# Side-chain replacements in an antibody Fv against MerD

The surface this Fv covers is a mostly helical patch of MerD, a helix-turn-helix transcription regulator from Methylacidiphilum. It presents aromatic and aliphatic side chains, with charged residues alongside them. Nothing here has been tested at the bench: the structures and all effects on binding are a model's predictions.

Target sequence: MKVQEKENNQALSILVAGEGKIRVYSLETLSRETGIDTEIIAIYLRMGLIRPCEYSHNDLLFNDDTVFLLKQFERLRLEYKMGFQAIRRFYRILKAL

Starting Fv: VH: QVQLQESGPGLVKPSETLSLTCTVSGFSGGPSFWHWVRQAPGKGLEWLGVILDFGLSAYNTPFTSRLTISVDTSKNQFSLKLSSVTAADTAVYYCARGDFDDFDHWGQGTLVTVSS VL: EIVLTQSPDFQSVTPKEKVTITCRASQSVGSYLHWYQQKPDQSPKLLIKHASTLESGIPSRFSGSGSGTDFTLTINSLEAEDAATYYCQQSNGLPITFGQGTKLEIK

A model of the two together, with the target as the first chain:
């Protein structure tokens, strides 16, 4: 069963059998939660660095794991001055571990 | 000009934990990747792992169960703990600074001997 | 894991001659191949990054070339202080790996 509930104007919560309440984000609420321009988030999505969560179906929805990943990628981009291709290479390497 | 210095016990007993600290001084030019590399006597170089200033880390596969790398930015230090050591862990341990690809600054290295 | 194999393991060379050291990767590393010099009882020193880019402060007699799987470090006119062990290192995949080293002696 899925029950949608707005917790803080930035995200929705859904109820998933066996997992309980899960926070989900649209592209807009993901941008507000992370402070990242939707254009930049779209680049990460196109490059396969983030993916919609399994409850997305025809809605473009993301979960808290995506929020965490975006924050890490943006620290690499802005603090370490890494380009998107370098971040992609680094992330693929990290996942293989 | 950044400088790195390893410190810690030079002798560790088998099955115990090897613990080293790298102290970073001087101007680093911004956030960096902080690596640990070791070299067994008469052998080549072996990469152990990396940590970023904000704590994101990666470890060489054989060490994932025994190795912890941590960073304390308030002290300009990052550290290595390697548990359950054996004689095979006897080596000179280096800390190094770089980006993900290459290591442009190295500490002087410290020999750690694992012996009864 | 990407294995790097250097050749030769050891070389004794006359001063002022040209020295060539090779590094072969077990799979392509693109240009993510770097060279280090290590003198006895010293830490490694970065010489060449990304196959061919000379690190700041390194003498121009050192050069690097290659891409993919076959790489070369060249010392065009060997000097006495160049006696050392040389390592290649790849960063295209994890784990980061080093070649076994090439020890260079001066006759």

Binder residues carry HC or LC for the heavy or light chain, and unprefixed residues belong to the target. Numbering runs sequentially along each chain rather than following an antibody scheme.

At the start, HC F33 and HC L52 lie against Y80 and F90, HC F100 meets F90 and I93, and HC D101 forms a salt bridge with R89. Each round modifies the incumbent, meaning the best design so far, and is judged against it.

## Round 1: HC F54→L

This replacement is expected to reduce affinity sharply. In CDR-H2, HC F54 rests against R75, L76 and Y80. Leucine is still hydrophobic but may lack the broad face needed to span them, although the variant cannot be placed reliably enough to confirm that.

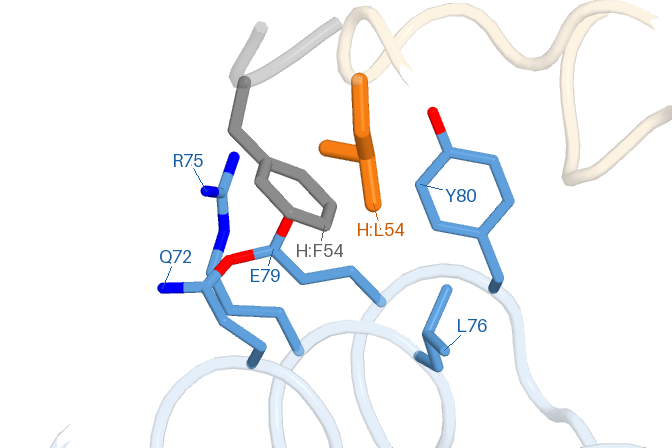
HC F54→L near R75, L76 and Y80, with the old side chain gray, the new one orange and target residues blue. Dashes in these pictures mark polar contacts in a single prediction; the text follows the consensus of the predictions, so the two can differ.

## Round 2: HC D53→H, HC L56→I, HC F100→L

The trio underperforms badly in silico. It alters HC D53, which has a backbone hydrogen bond to Y80, together with HC L56 and HC F100, both of which cover F90. The new contacts are uncertain, and no single replacement can be blamed.

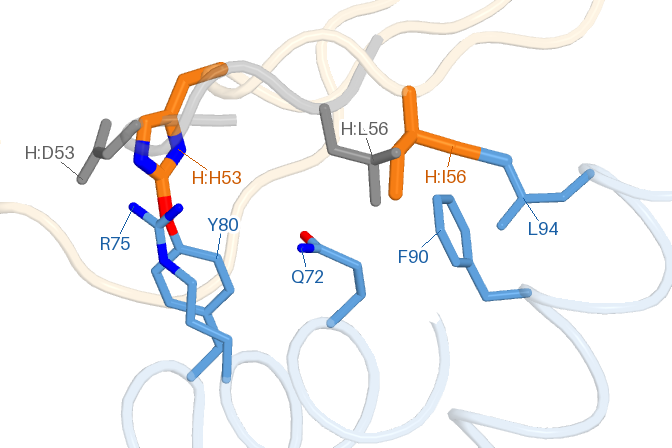
HC L56→I and HC D53→H, with Y80, F90 and L94.

## Round 3: HC F54→D, HC L56→S, LC N92→Q

A large drop in affinity is predicted, with no dependable binding geometry. LC N92 only grazes R89 and I93, whereas HC F54 and HC L56 together cover L76, Y80, F90 and L94. Small polar side chains are plausibly a poor match for that greasy surface.

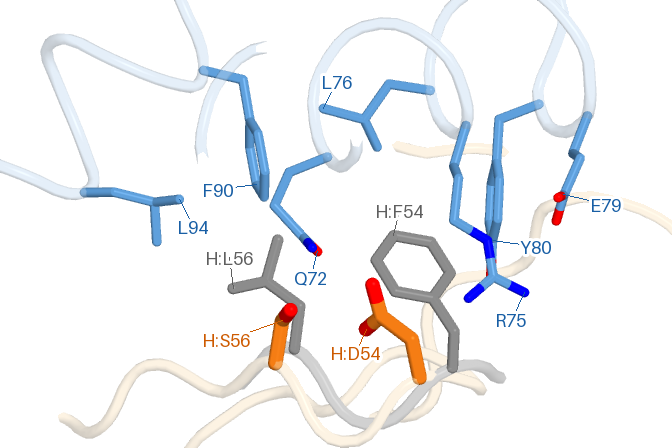
HC F54→D and HC L56→S overlaid on the earlier pose, near L76, Y80, F90 and L94.

## Round 4: HC P31→F, HC F54→P, LC Y32→N

In silico, this variant falls far behind. The incumbent sets HC P31 against E79 and Y80, and LC Y32 against R89. Losing the HC F54 and LC Y32 rings may cost packing, and exchanging prolines could reshape the loops, but the new arrangement is unresolved.

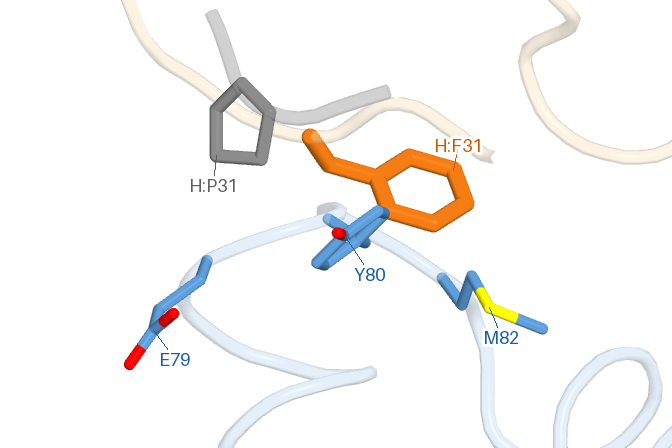
HC P31→F superimposed on the earlier pose, beside E79, Y80 and M82.

## Round 5: HC F54→W, HC L56→N, HC F100→Y

These replacements are expected to reduce affinity greatly. Both aromatic sites stay aromatic but grow, while asparagine puts an amide where HC L56 meets F90 and L94. Without a trustworthy structure, crowding and lost hydrophobic contact are equally possible explanations.

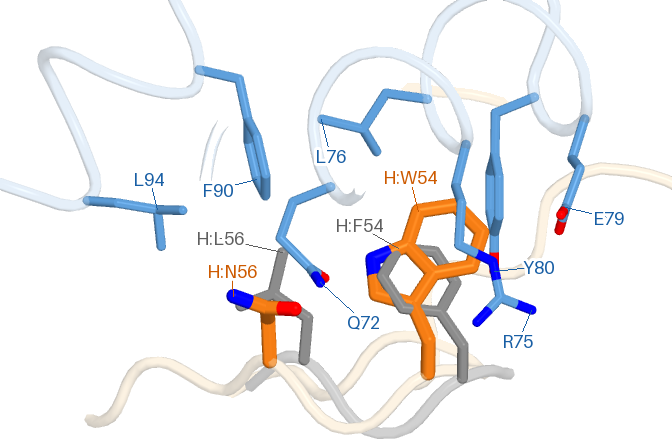
HC F54→W and HC L56→N on the earlier pose, with L76, Y80, F90 and L94.

## Round 6: HC F33→L

Leucine here underperforms heavily in silico. HC F33, in CDR-H1, touches both Y80 and F90, and the variant finds no convincing placement. Since the replacement stands alone, it suggests that these target rings prefer an aromatic partner to a smaller aliphatic one.

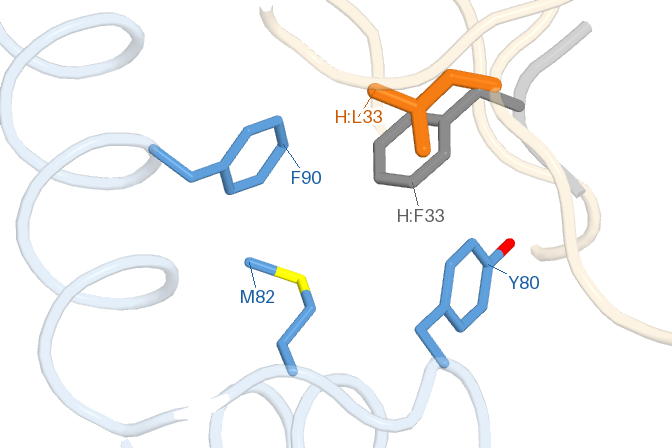
HC F33→L beside Y80, M82 and F90.

## Round 7: HC S32→D, HC A58→G, HC F100→W, LC Y32→S

The set is expected to reduce affinity. HC S32 has a backbone hydrogen bond to Y80, and HC A58 merely brushes L94 and L97. A bulkier ring near F90, or the loss of tyrosine against R89, could matter, but the modelled complex is too uncertain to say.

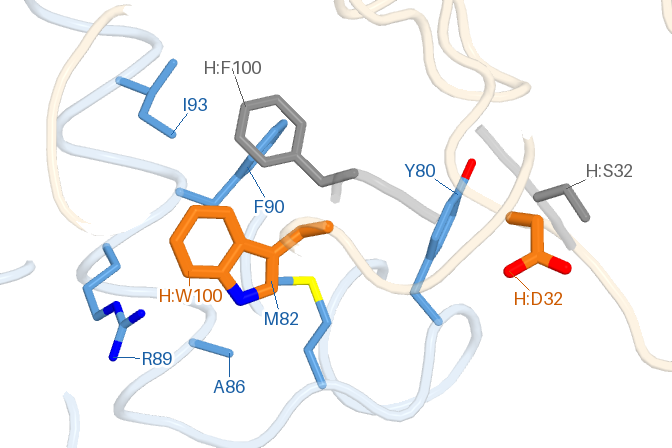
HC F100→W and HC S32→D, with Y80, R89, F90 and I93.

## Round 8: HC S32→W, HC L52→E, HC D101→Q

Predicted affinity falls steeply, and no clear pose emerges. Glutamate brings charge to where HC L52 meets Y80 and F90, glutamine removes the charge paired with R89, and tryptophan adds bulk near Y80. Any of these could contribute.

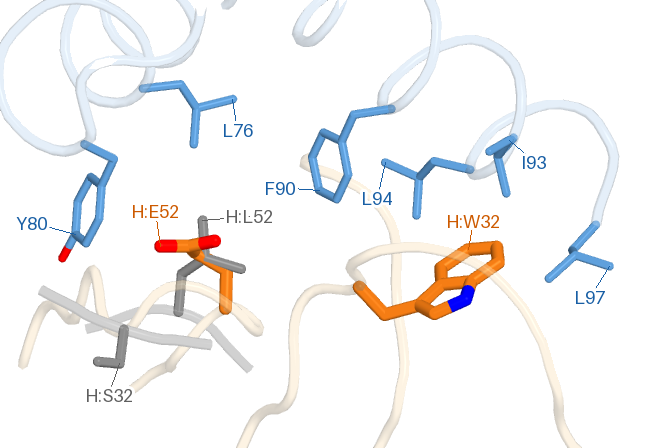
HC L52→E and HC S32→W among L76, Y80, F90 and L94.

## Round 9: LC S91→D

This CDR-L3 replacement underperforms in silico. An acid near R89 may look attractive, but the hydrogen bond from LC S91 involves backbone, and HC D101 already pairs with that arginine. Another carboxylate may be hard to accommodate, though its position is undetermined.

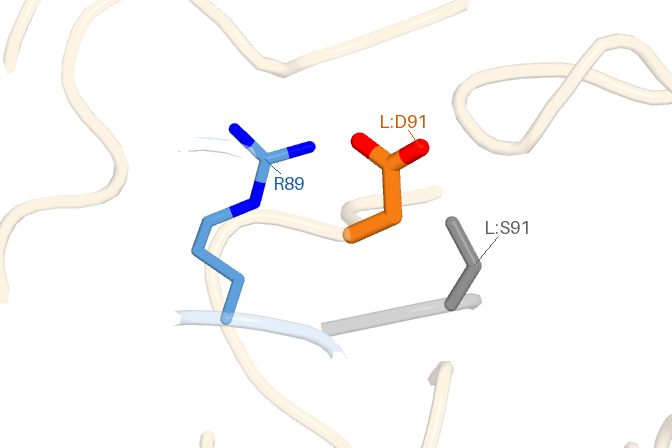
LC S91→D next to R89.

## Round 10: HC S32→R, HC F33→D, HC D53→N, HC L56→I

The model expects much weaker binding, so the starting Fv remains the incumbent. Every altered position contacts Y80 or F90, and the variant has no reliable fit. Given round 6, losing HC F33 is a reasonable suspect, but it is not isolated here.

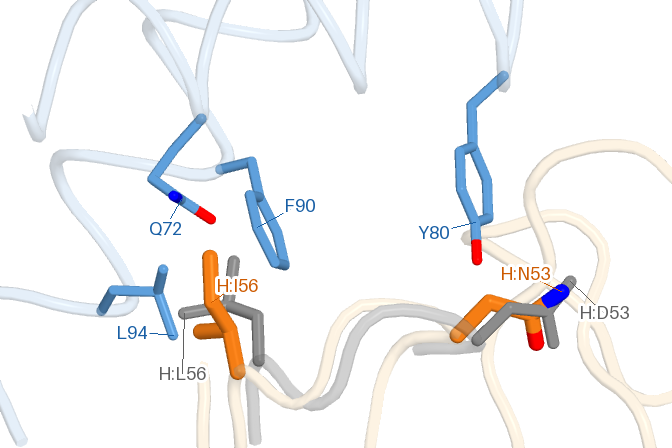
HC L56→I and HC D53→N mapped onto the earlier pose, near Y80, F90 and L94.

## Round 11: HC S57→D, HC A58→G, HC F100→L

This combination outperforms in silico and becomes the incumbent. In CDR-H3, HC L100 keeps F90 and trades I93 for A86 and R89. HC D57 skims the stretch from I93 to A96, where serine brushes only L94, and HC G58 grazes I93 instead of L94 and L97.

HC F100→L and HC A58→G also appear in the losing sets of rounds 2 and 7, respectively, so a group's result is no verdict on each member.

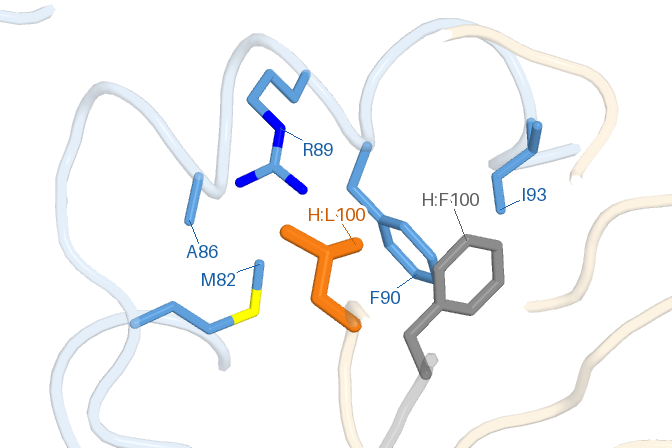
HC F100→L with A86, R89, F90 and I93.

## Round 12: HC D101→L

On its own, this replacement is expected to reduce affinity. Leucine cannot keep the salt bridge to R89, and the model offers no firm alternative contact. In this background, the charge pair appears to be worth keeping.

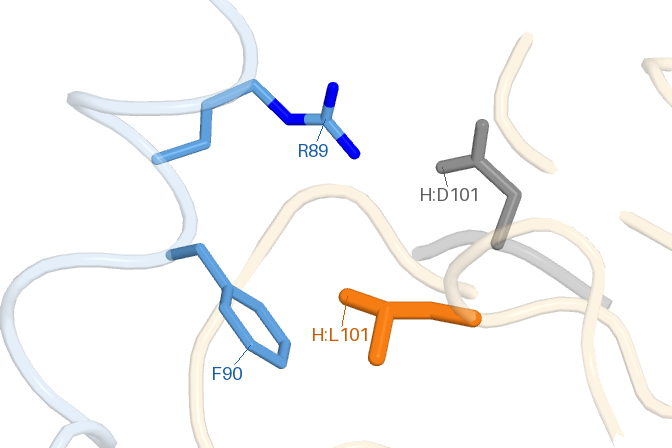
HC D101→L laid over the earlier pose, beside R89 and F90.

## Round 13: HC V50→W

Tryptophan underperforms by a wide margin in silico. HC V50 only just reaches F90 and I93, but light contact need not mean spare room. The indole may crowd its neighbours, although no well-defined complex is available to show it.

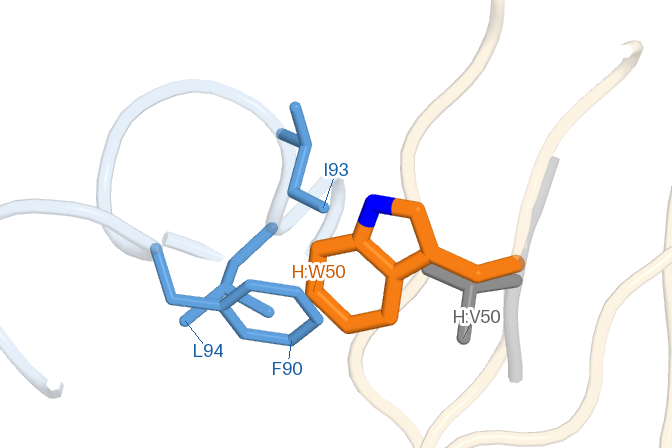
HC V50→W on the earlier pose, facing F90, I93 and L94.

## Round 14: LC L94→H

Histidine is expected to enhance affinity greatly and is carried forward. Where leucine simply leans on I93, LC H94 hydrogen-bonds to the I93 backbone and nestles against I93, K95 and A96. An imidazole offers both a flat face and polar nitrogens, which probably suits the exposed backbone near a helix end.

Elsewhere, LC N92 gains a hydrogen bond to R92 and LC I96 meets I93, while HC L100 leaves R89. The benefit may therefore extend beyond the replaced residue.

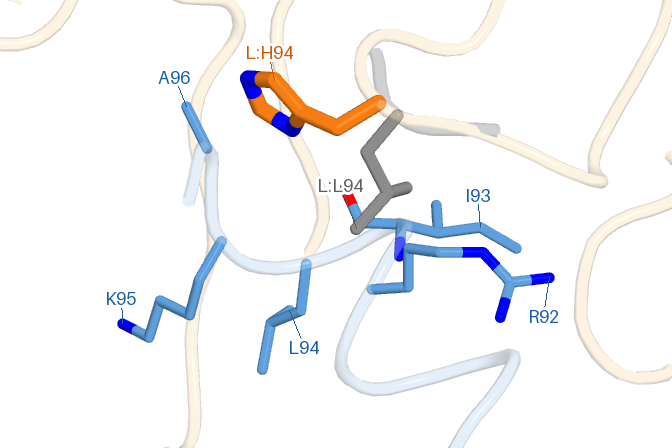
LC L94→H near I93, K95 and A96, with the old binder laid onto the new pose.

## Round 15: HC L52→M, HC D53→L, LC S91→Y

Together these underperform severely in silico. HC M52 keeps F90 but swaps Y80 for L76, and HC L53 loses the backbone hydrogen bond to Y80 without finding a steady partner. HC F54 also leaves L76, and LC N92 lets go of R92.

There are gains: LC Y91 retains the backbone bond to R89 and adds I93, HC V50 reaches L94, HC L56 reaches Q72, and HC D57 pairs with K95. They apparently cannot offset the losses, perhaps especially those at Y80.

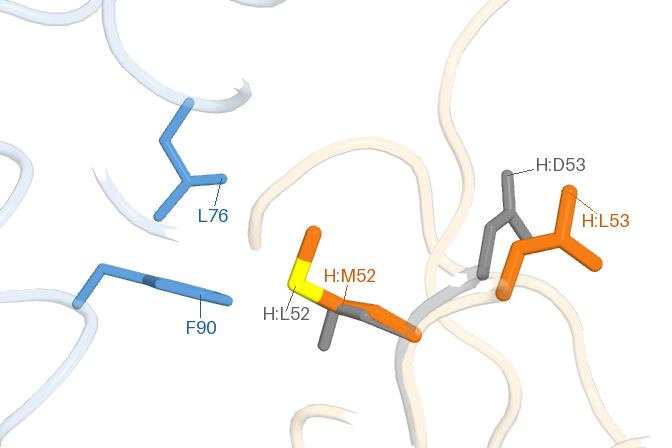
HC L52→M and HC D53→L near L76 and F90, with the old binder fitted to the new pose.

## Round 16: HC G30→S, HC D53→S, HC D99→E, HC D101→L

This set is expected to enhance affinity, and all of it enters the incumbent. HC S53 keeps the backbone hydrogen bond to Y80 and adds further hydrogen bonding to it. HC L101 exchanges the R89 salt bridge for hydrophobic contact with F90 and I93. HC positions 30 and 99 have no stable target contact before or after.

Meanwhile, HC D57 gains a salt bridge with K95, LC H94 leaves that lysine, and LC N92 loses its bonds to R92. Because HC D101→L loses alone in round 12, it may depend on LC H94 or its companion replacements, or they may simply outweigh its cost.

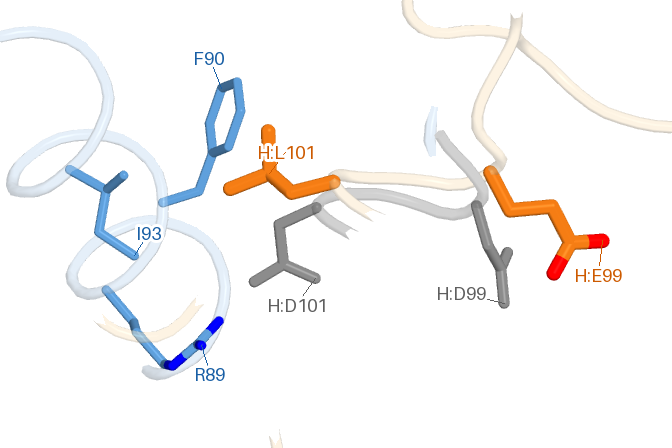
HC D101→L and HC D99→E, with R89, F90 and I93.

## Round 17: HC S53→V, HC L56→I, HC L101→D, LC H94→L

A major loss of affinity is predicted, and the incumbent stays. The replacements remove the polar side chains of HC S53 and LC H94, restore charge beside F90 and I93, and change the branching of HC L56, now against L76 and L94. The new geometry is doubtful, but undoing round 14 probably contributes.

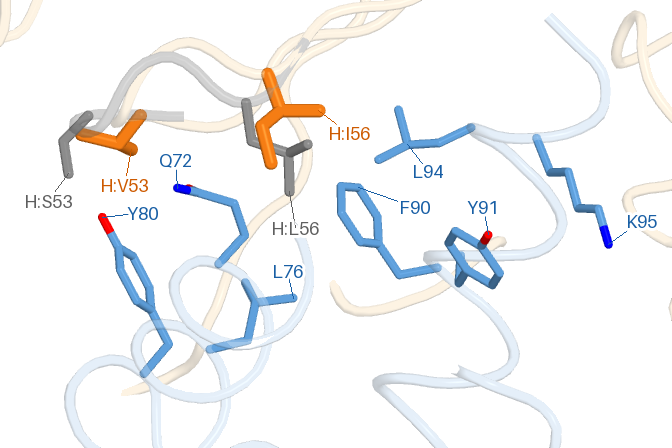
HC L56→I and HC S53→V near L76, Y80, F90 and L94.

## The resulting design

The best design combines rounds 11, 14 and 16 and far outperforms the start in silico, with a confidently modelled interface. It carries HC G30→S, HC D53→S, HC S57→D, HC A58→G, HC D99→E, HC F100→L, HC D101→L and LC L94→H.

Its sequence: VH: QVQLQESGPGLVKPSETLSLTCTVSGFSGSPSFWHWVRQAPGKGLEWLGVILSFGLDGYNTPFTSRLTISVDTSKNQFSLKLSSVTAADTAVYYCARGELLDFDHWGQGTLVTVSS VL: EIVLTQSPDFQSVTPKEKVTITCRASQSVGSYLHWYQQKPDQSPKLLIKHASTLESGIPSRFSGSGSGTDFTLTINSLEAEDAATYYCQQSNGHPITFGQGTKLEIK

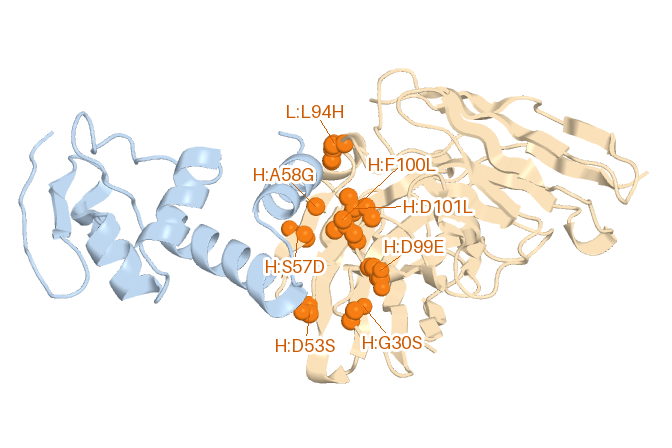
The whole final complex, with the target pale blue, the binder pale orange and side chains that differ from the start as orange spheres.

## What MerD wants from a binder

The predictions favor hydrophobic cover over Y80 and F90 and their neighbours: phenylalanine at HC 33 and HC 54, supported by leucine at HC 52 and HC 56. Leucines also fit at HC 100 and HC 101, though both succeed only alongside other replacements.

Around that core, they favor well-placed polar groups. The clearest case is LC H94 at the I93 backbone, while HC S53 at Y80 and HC D57 at K95 have support only from combinations. LC Y32, LC S91 and LC N92 hold R89 in the final model.

The predictions argue against shrinking HC F33 or HC F54 to leucine, putting tryptophan at HC 50, or placing aspartate at LC 91. Less directly, they disfavor polar replacements in the hydrophobic core and changes that give up contact with Y80.